# Side-chain changes in a minibinder against a bacterial DUF1638 protein

The target was a bacterial DUF1638 domain-containing protein, and the sequence used may represent just one domain of it.

Target sequence: MSDILVPHHTGKRVRVIACSVFKPVLRHFQLGRIQPGVRVTYLPSQLHNTPQKLEKRVLKEIISARRRNEATVCLYGQCFLDIDSFCERHGVIRVSGINCAEMLLGRKQFERLIDEAPGTYFLEQDLILNFEKYCLKPLDLEDEEMRKVFFERYQRLVYVRQPSDPDLLARVSELAQFLELPVETREADYSCLQARLVDSIARAHGTTPGQVSTESLPLR

Starting sequence of the 63-residue minibinder: GKEETLDLIRGELLRIPSGLTAEEVEEAHRVVSSMEEVQSTEDPKELKKVFFKNLRKYLRENQ

Structure prediction before any mutation:
Amino acid sequence: MSDILVPHHTGKRVRVIACSVFKPVLRHFQLGRIQPGVRVTYLPSQLHNTPQKLEKRVLKEIISARRRNEATVCLYGQCFLDIDSFCERHGVIRVSGINCAEMLLGRKQFERLIDEAPGTYFLEQDLILNFEKYCLKPLDLEDEEMRKVFFERYQRLVYVRQPSDPDLLARVSELAQFLELPVETREADYSCLQARLVDSIARAHGTTPGQVSTESLPLR
Amino acid sequence: GKEETLDLIRGELLRIPSGLTAEEVEEAHRVVSSMEEVQSTEDPKELKKVFFKNLRKYLRENQ
Repeated sequence: MSDILVPHHTGKRVRVIACSVFKPVLRHFQLGRIQPGVRVTYLPSQLHNTPQKLEKRVLKEIISARRRNEATVCLYGQCFLDIDSFCERHGVIRVSGINCAEMLLGRKQFERLIDEAPGTYFLEQDLILNFEKYCLKPLDLEDEEMRKVFFERYQRLVYVRQPSDPDLLARVSELAQFLELPVETREADYSCLQARLVDSIARAHGTTPGQVSTESLPLR
Repeated sequence: GKEETLDLIRGELLRIPSGLTAEEVEEAHRVVSSMEEVQSTEDPKELKKVFFKNLRKYLRENQ
């Protein structure tokens, strides 16, 4: 287990700013517990409903980490436009990846699933457990017309099952019935994300406080 | 409000893979938001319905 993550460094501490959707996987890696020079700050996944607010909140955490003389790593899917450009502008390392589903499934499986059915709606533990709060209510999906219009472009649901998930199959079946879409289960494969995260943290450790040759961080 | 509702829609379109790139999502959102029916709709519930109906039309015509 300790050989899976980057050995601790005597260099700069690292703050990982992560969407709470990644809490199960980061707990699985024991990140921040095995790596004392690494800390994790989670932001609520519900912020995906307010992308502009999410961007401001991430920037706030970047500024805060910088004041603590920490290098930062962002672990986010595509939750606001230009996240890669955002991280580049602020001198922050983004863990590489397309979106949350790709990061949890691995690139090869994600691409195969999309090639099979471009209209694939991905579910994972956080969304399944919070569907009412994150989707049903904000998008008025209790209204059948709204539900049909919103899900018209989707052909199937895919539940991305993570190792630490509770038994969610009954809940997933209820969602599939409600949404009138077939559902398939696929197992998460953390190997790609693990490699990307190890690389990102290692690069972040090598950053000195004065070496952040980043453009000035916007104070907005 | 209307601006918050449009932002919610953008976030949802970005969060879940739909066969569209982020650039395609932003363009679709911009075009549909500018349509007369969408611009004239103020009620948040009606705005969501009108938006997605017009998004469907947009995607059929441009996909």

The site on the target included the stretches from H48 to Q52 and Q78 to L81, a strand carrying Y121 and F122, and a region of helix and loop from P138 to Y154. That region mixed hydrophobic residues (L139, M146, V149, F150) with acidic ones (D140, D143, E145, E152). The binder faced the site with helices 1 and 4, part of helix 2, and the loop after helix 1.

All structures and outcomes here were computed, and none was measured in a laboratory. Each design was made from the best one so far, called the reference, and compared with it.

## R15→M

With R15→M, the complex was predicted to form less readily, and the starting design remained the reference. On helix 1, R15 had hydrogen-bonded to target H48 and rested against H48 and L127. Methionine touched target H48 and C79 but gave up the hydrogen bond, while binder E12 and L14 lost target F150 and F80, respectively. Arginine's polar tip may have helped seat this part of the helix.

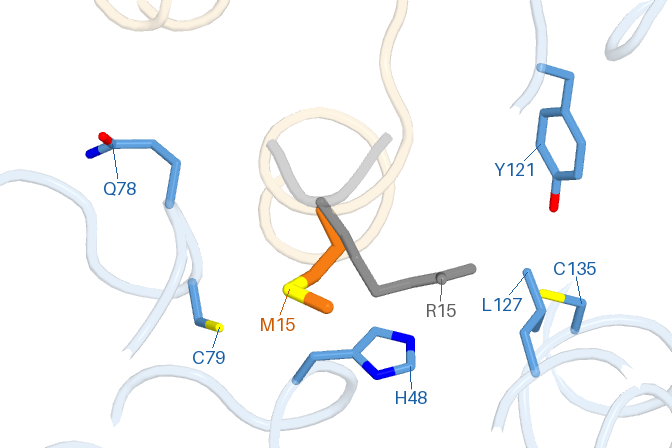
R15→M near target H48, C79 and L127, with the old side chain gray, the new one orange and target residues blue. Each close-up shows one of several predicted models, with close polar atoms joined by dashes; the discussion ignores those that don't recur across predictions.

## L13→A and S18→R

The variant with L13→A and S18→R was predicted to be strongly affinity-lowering and was dropped. L13, on helix 1, had only grazed target R153, and alanine made no stable contact. Loop position 18 touched the target lightly before and after. The clearer losses lay nearby, where binder L14, R15 and I16 no longer nestled against target F80, H48 and Y121, respectively. Either change could have disturbed this segment.

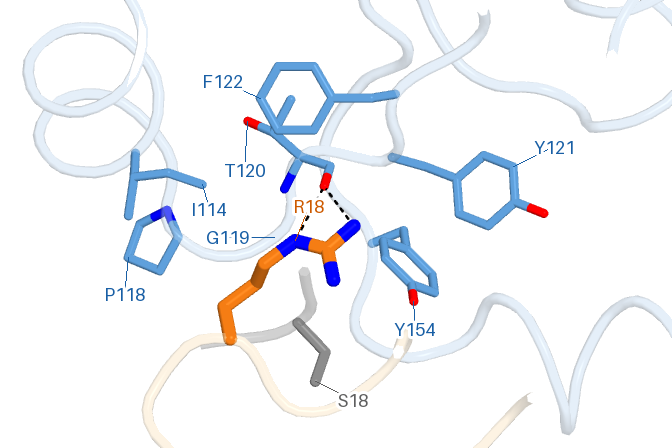
S18→R beside target P118, Y121 and Y154.

## L14→F

In the model, L14→F appeared inconsequential for binding, so leucine stayed. Leucine had leaned from helix 1 against target F80, whereas phenylalanine met Q78 and L81. The larger side chain probably traded one patch of surface for another of similar value.

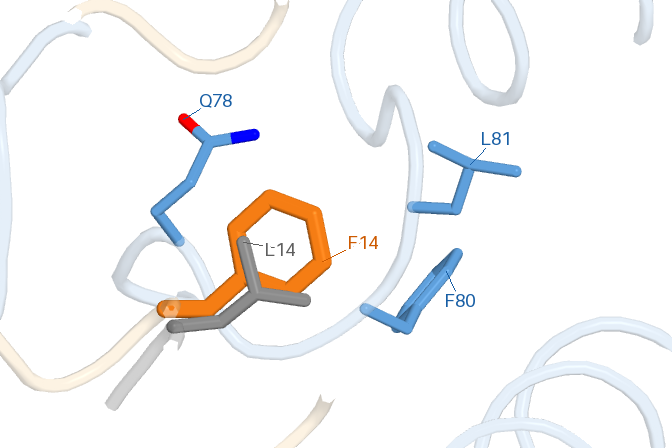
L14→F with target Q78, F80 and L81.

## R15→I and P17→F

Together, R15→I and P17→F were a large predicted loss for binding and were not kept. In the reference, R15 bonded to target H48, and the loop residue P17 lay against target F110 and F122. The variant could not be placed reliably on the target, so there were no new contacts to interpret and no way to divide the blame.

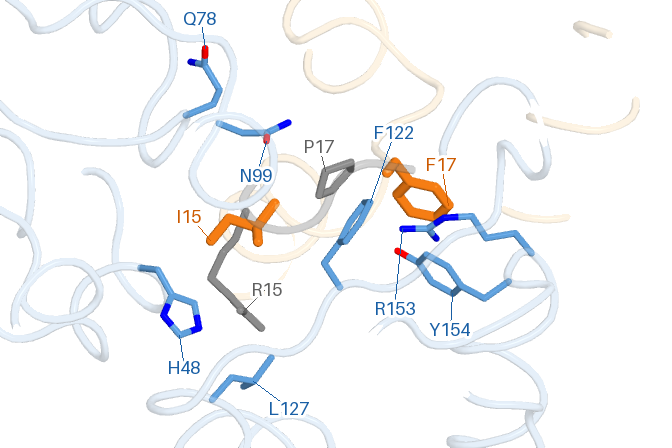
R15→I and P17→F laid onto the earlier design's pose, near target H48, F122 and L127.

## R15→L

Our calculations indicated that R15→L strongly disfavored complex formation, and the reference stood. The binder's placement was again too uncertain to read contacts from. Leucine, like methionine, cannot reproduce arginine's hydrogen bond to target H48. It is also branched and less flexible than methionine, which might explain the heavier penalty in this setting.

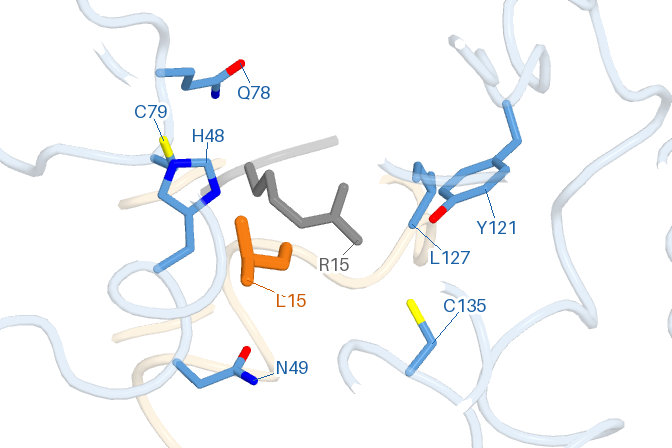
R15→L near target H48, N49 and L127.

## I16→L and S18→L

The pair I16→L and S18→L merited a look because it improved predicted binding, and this design became the reference. In the loop, L16 kept isoleucine's contact with target Y154 but not with Y121. L18 settled against target R153, which serine had only brushed. Arginine's hydrocarbon stem can make a good partner for leucine, although neither change was tested alone.

Elsewhere, binder R10 gained a hydrogen bond to target Q52, binder L14 moved from target F80 to P51, and binder P17 left target F110 and F122.

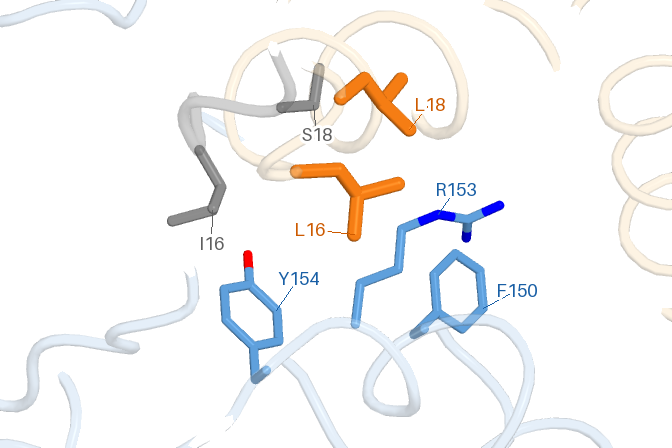
I16→L and S18→L near target F150, R153 and Y154, with the old binder laid onto the new pose.

## L16→Q

Once the binder carried L16→Q, its complex was predicted to form more readily, and the change was carried forward. Leucine had contacted only target Y154. Glutamine lay against target Y121, F122 and Y154 and hydrogen-bonded to the backbone of F122, while its own backbone bonded to Y154. Even among aromatic rings, a strand can offer backbone polar groups, and an amide probably suited these better than a hydrocarbon could.

The binder also shifted. Its E12 bonded to target Y121, its L18 reached target Y154, and its G19 formed a backbone-to-backbone hydrogen bond with target P118. Binder R10 and L14 let go of target Q52 and P51.

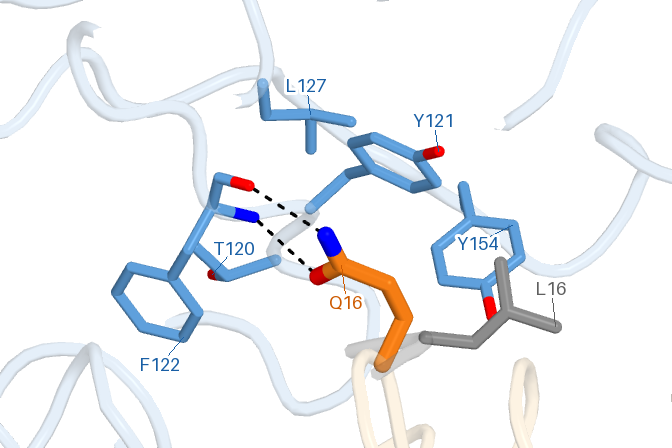
L16→Q among target Y121, F122 and Y154, with the old binder laid onto the new pose.

## Q16→R

The prediction classed Q16→R as affinity-lowering, so glutamine stayed. Arginine preserved the hydrogen bonds to the target's F122 backbone and Y154 and added one to Y121, but it no longer fitted closely against F122. The contacts did not clearly explain the decline, though arginine's length or charge may have suited this aromatic neighborhood less well.

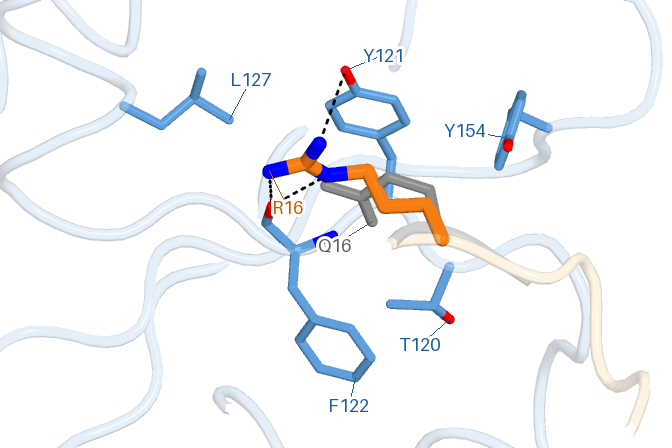
Q16→R with target Y121, F122 and Y154.

## K49→F and R56→N

K49→F with R56→N appeared beneficial to modelled binding, and both entered the reference. On helix 4, K49 had formed salt bridges with target D143 and E145. Phenylalanine instead lay across target E145, M146 and V149. R56 had paired with the charge of target E152, whereas asparagine hydrogen-bonded to E152 and the V149 backbone and touched R153.

Binder K45 picked up a salt bridge with target D143, and binder F52 gained contact with target V149, while binder K53 lost target E145 and V149. Hydrophobic cover and short-range hydrogen bonds plausibly outweighed the lost charge pairs, but the share of each change was unresolved.

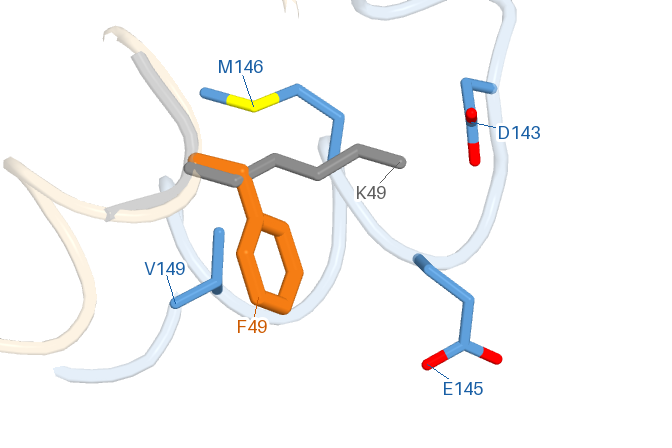
K49→F beside target D143, E145, M146 and V149.

## D7→I and L8→P

D7→I plus L8→P was a computed loss for binding and was set aside. On helix 1, D7 had lain along target T50, P51 and Q52 and bonded to the Q52 backbone, but isoleucine kept only P51. L8 had contacted target N49, P138 and L139, but proline kept only P138. Both positions thus lost contacts, and proline, lacking a backbone amide hydrogen, may also have weakened the helix.

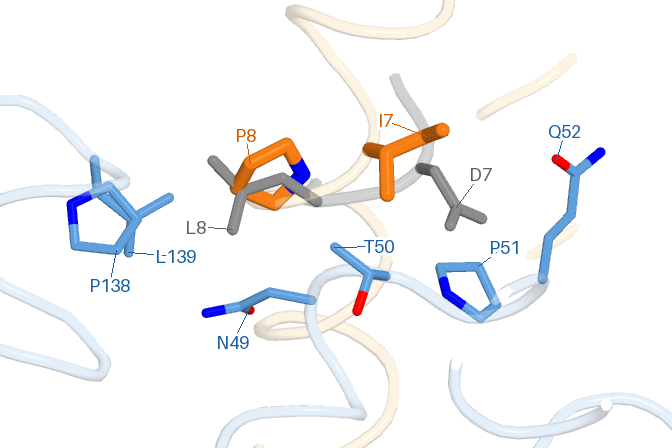
D7→I and L8→P near target N49, P51, Q52, P138 and L139.

## P17→F

The calculations indicated that P17→F was neutral toward complex formation, and proline was retained. In this reference, P17 only skimmed target N99. Phenylalanine reached target F150 and Y154, and the backbone of binder L18 bonded to Y154. However, binder D7, E12 and Q16 lost hydrogen bonds, and binder R60 approached the like charge of target R153. The gains and costs may have cancelled.

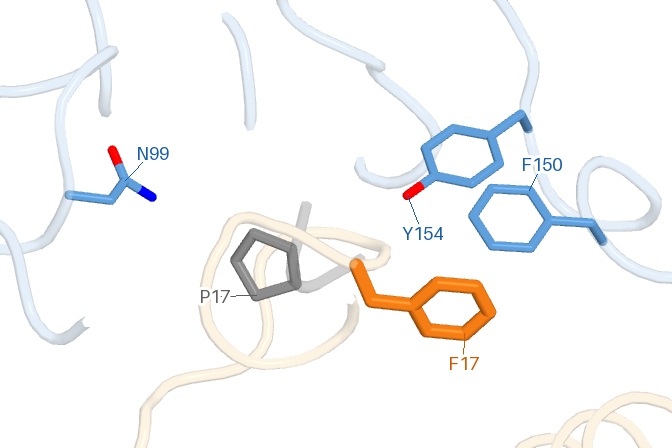
P17→F with target N99, F150 and Y154.

## R15→M and L59→F

R15→M with L59→F was worth noting because it left predicted binding about where it was, and neither was adopted. By now R15 hydrogen-bonded to target N49, and methionine replaced that bond with a contact to H48. On helix 4, position 59 touched target R153 with either side chain. Binder Q16 lost its close fit against target F122.

R15→M had been unfavorable in the starting design. Its cost may have depended on the surrounding interface, or L59→F may have compensated.

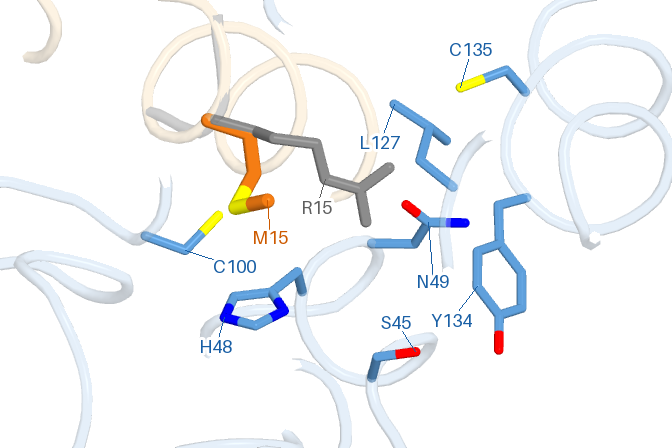
R15→M near target H48, N49 and L127.

## R15→N and K45→H

With R15→N and K45→H, the complex was expected to form about as readily, leaving the reference unchanged. Asparagine lost the bond to target N49 and only brushed H48 and C100. On helix 4, histidine replaced lysine's salt bridge to target D143 with hydrogen bonds to D140 and D143. This acidic patch seemed to accept either kind of polar partner.

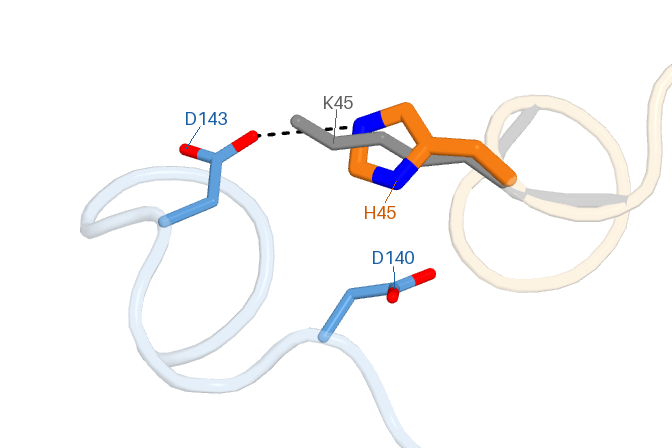
K45→H beside target D140 and D143.

## L18→M

L18→M was classed as affinity-preserving in the prediction and was not carried forward. Leucine had contacted target R153 and Y154, while methionine kept only Y154. A hydrophobic side chain of similar size apparently served about as well at this loop position.

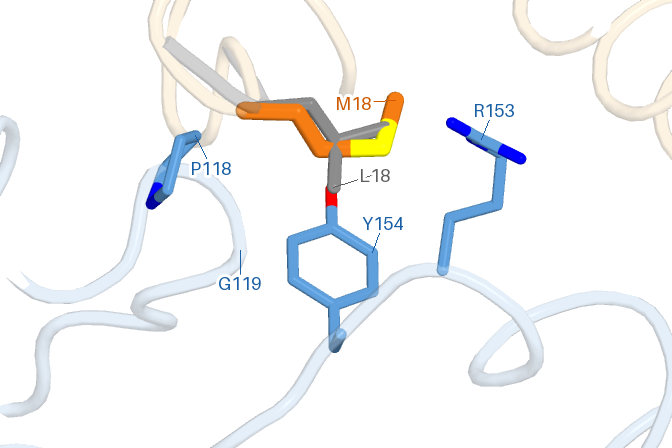
L18→M with target P118, R153 and Y154.

## T5→V and E12→Q

T5→V and E12→Q together appeared to matter little for computed binding, and the reference held. Position 5 of helix 1 made no lasting target contact in either form. E12 had bonded to target Y121 and touched L139 and F150. Glutamine kept target L139 and bonded instead to N49 and the Y134 backbone, while binder R15 gained a salt bridge with target E124. One polar network probably stood in for another.

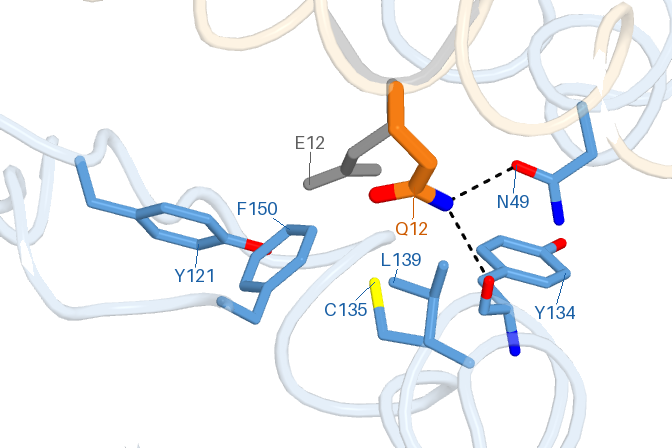
E12→Q among target N49, Y121, Y134 and L139.

## G11→S and K48→N

The combination of G11→S and K48→N was predicted to be binding-neutral and was not kept. On helix 1, serine made hydrogen bonds with target H48, which glycine had scarcely reached. On helix 4, asparagine retained lysine's bond to the target P138 backbone and its contacts with L139 and M146, but lost the D140 salt bridge. Binder D7 and A22 also released target Q52 and Q78, so these losses may have offset the new bonds.

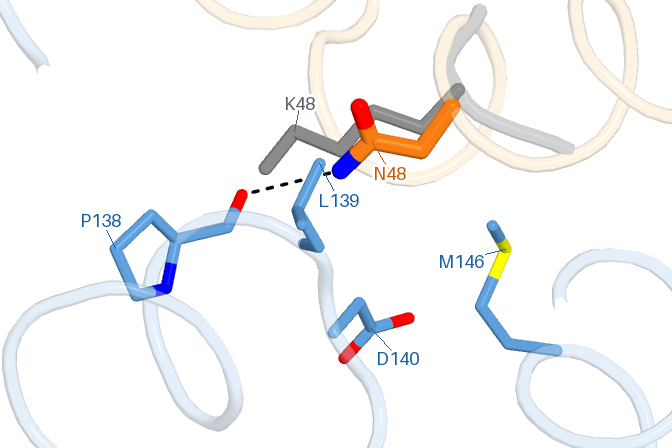
K48→N near target P138, L139, D140 and M146.

## K48→V

By our calculations, K48→V neither favored nor disfavored complex formation, and lysine stayed. Valine remained against target L139 and M146 without the P138 hydrogen bond or D140 salt bridge, and binder K45 lost its pairing with target D143. This suggested that those polar interactions were dispensable while the nonpolar contact remained.

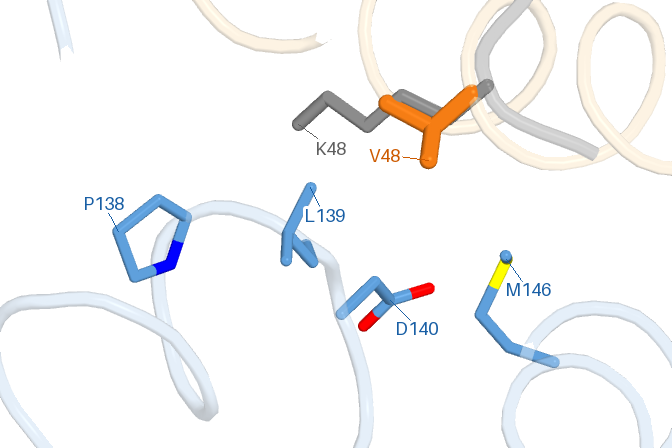
K48→V near target P138, L139, D140 and M146.

## K48→R and N56→R

K48→R with N56→R deserved attention because it impaired predicted binding, and the reference was retained. R48 kept target P138, L139 and M146 but lost the D140 salt bridge, and binder K45 again lost target D143. R56 restored a salt bridge with target E152 at the expense of asparagine's hydrogen bonds and its contact with target R153. Since K48→V had tolerated similar salt-bridge losses, position 56 was the likelier cause, though arginine's bulk at 48 could not be excluded.

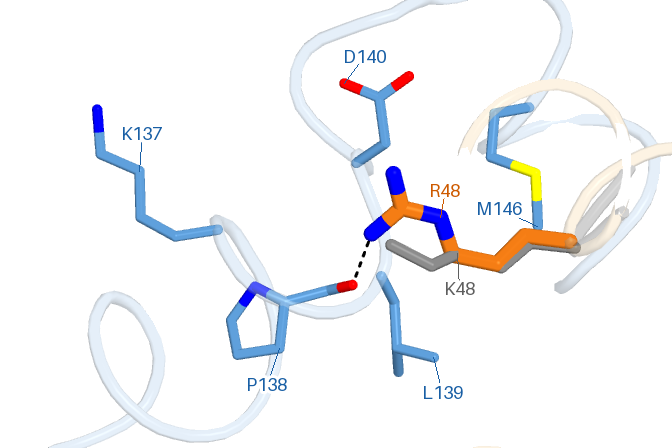
K48→R near target P138, L139, D140 and M146.

## The resulting design

The best design overall carried I16→Q, S18→L, K49→F and R56→N relative to the start. Its predicted binding was far better than that of the starting design, and its interface was modelled with confidence.

Final sequence: GKEETLDLIRGELLRQPLGLTAEEVEEAHRVVSSMEEVQSTEDPKELKFVFFKNLNKYLRENQ

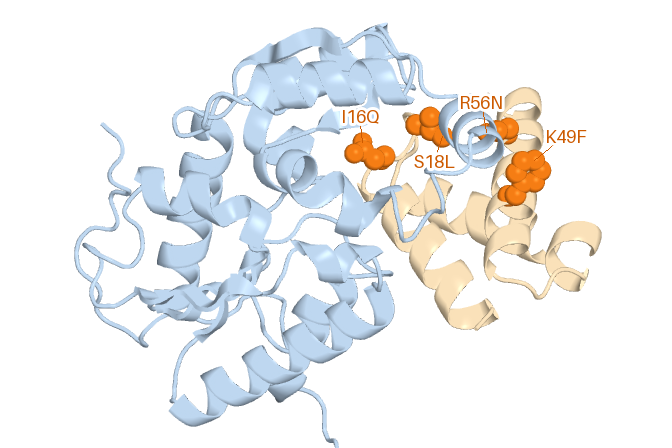
The whole final complex, with the target pale blue, the binder pale orange and the side chains that differ from the start as orange spheres.

## What this target wanted from a binder

In the binder's loop, the predictions favored glutamine at 16 over both leucine and arginine, apparently because it fitted among the target's aromatic rings while bonding to the F122 backbone. This was the only improvement isolated as a single change. Leucine or methionine served at 18, beside target Y154.

On helix 4, they favored phenylalanine at 49 together with asparagine at 56. The ring joined binder F52 over target M146 and V149, and the amide bonded to target E152 and the V149 backbone. Binder position 48 accepted lysine, valine or, in a paired change, asparagine, all touching target L139 and M146.

On helix 1, they favored keeping D7 and L8 against the target surface around P51 and P138, while glutamate or glutamine could serve at 12. Arginine was the safest choice at 15, where hydrophobic replacements fared poorly in the starting design, although methionine and asparagine were later tolerated in paired changes. Besides arginine at 16, the predictions argued against the pairs D7→I with L8→P, L13→A with S18→R, R15→I with P17→F, and K48→R with N56→R.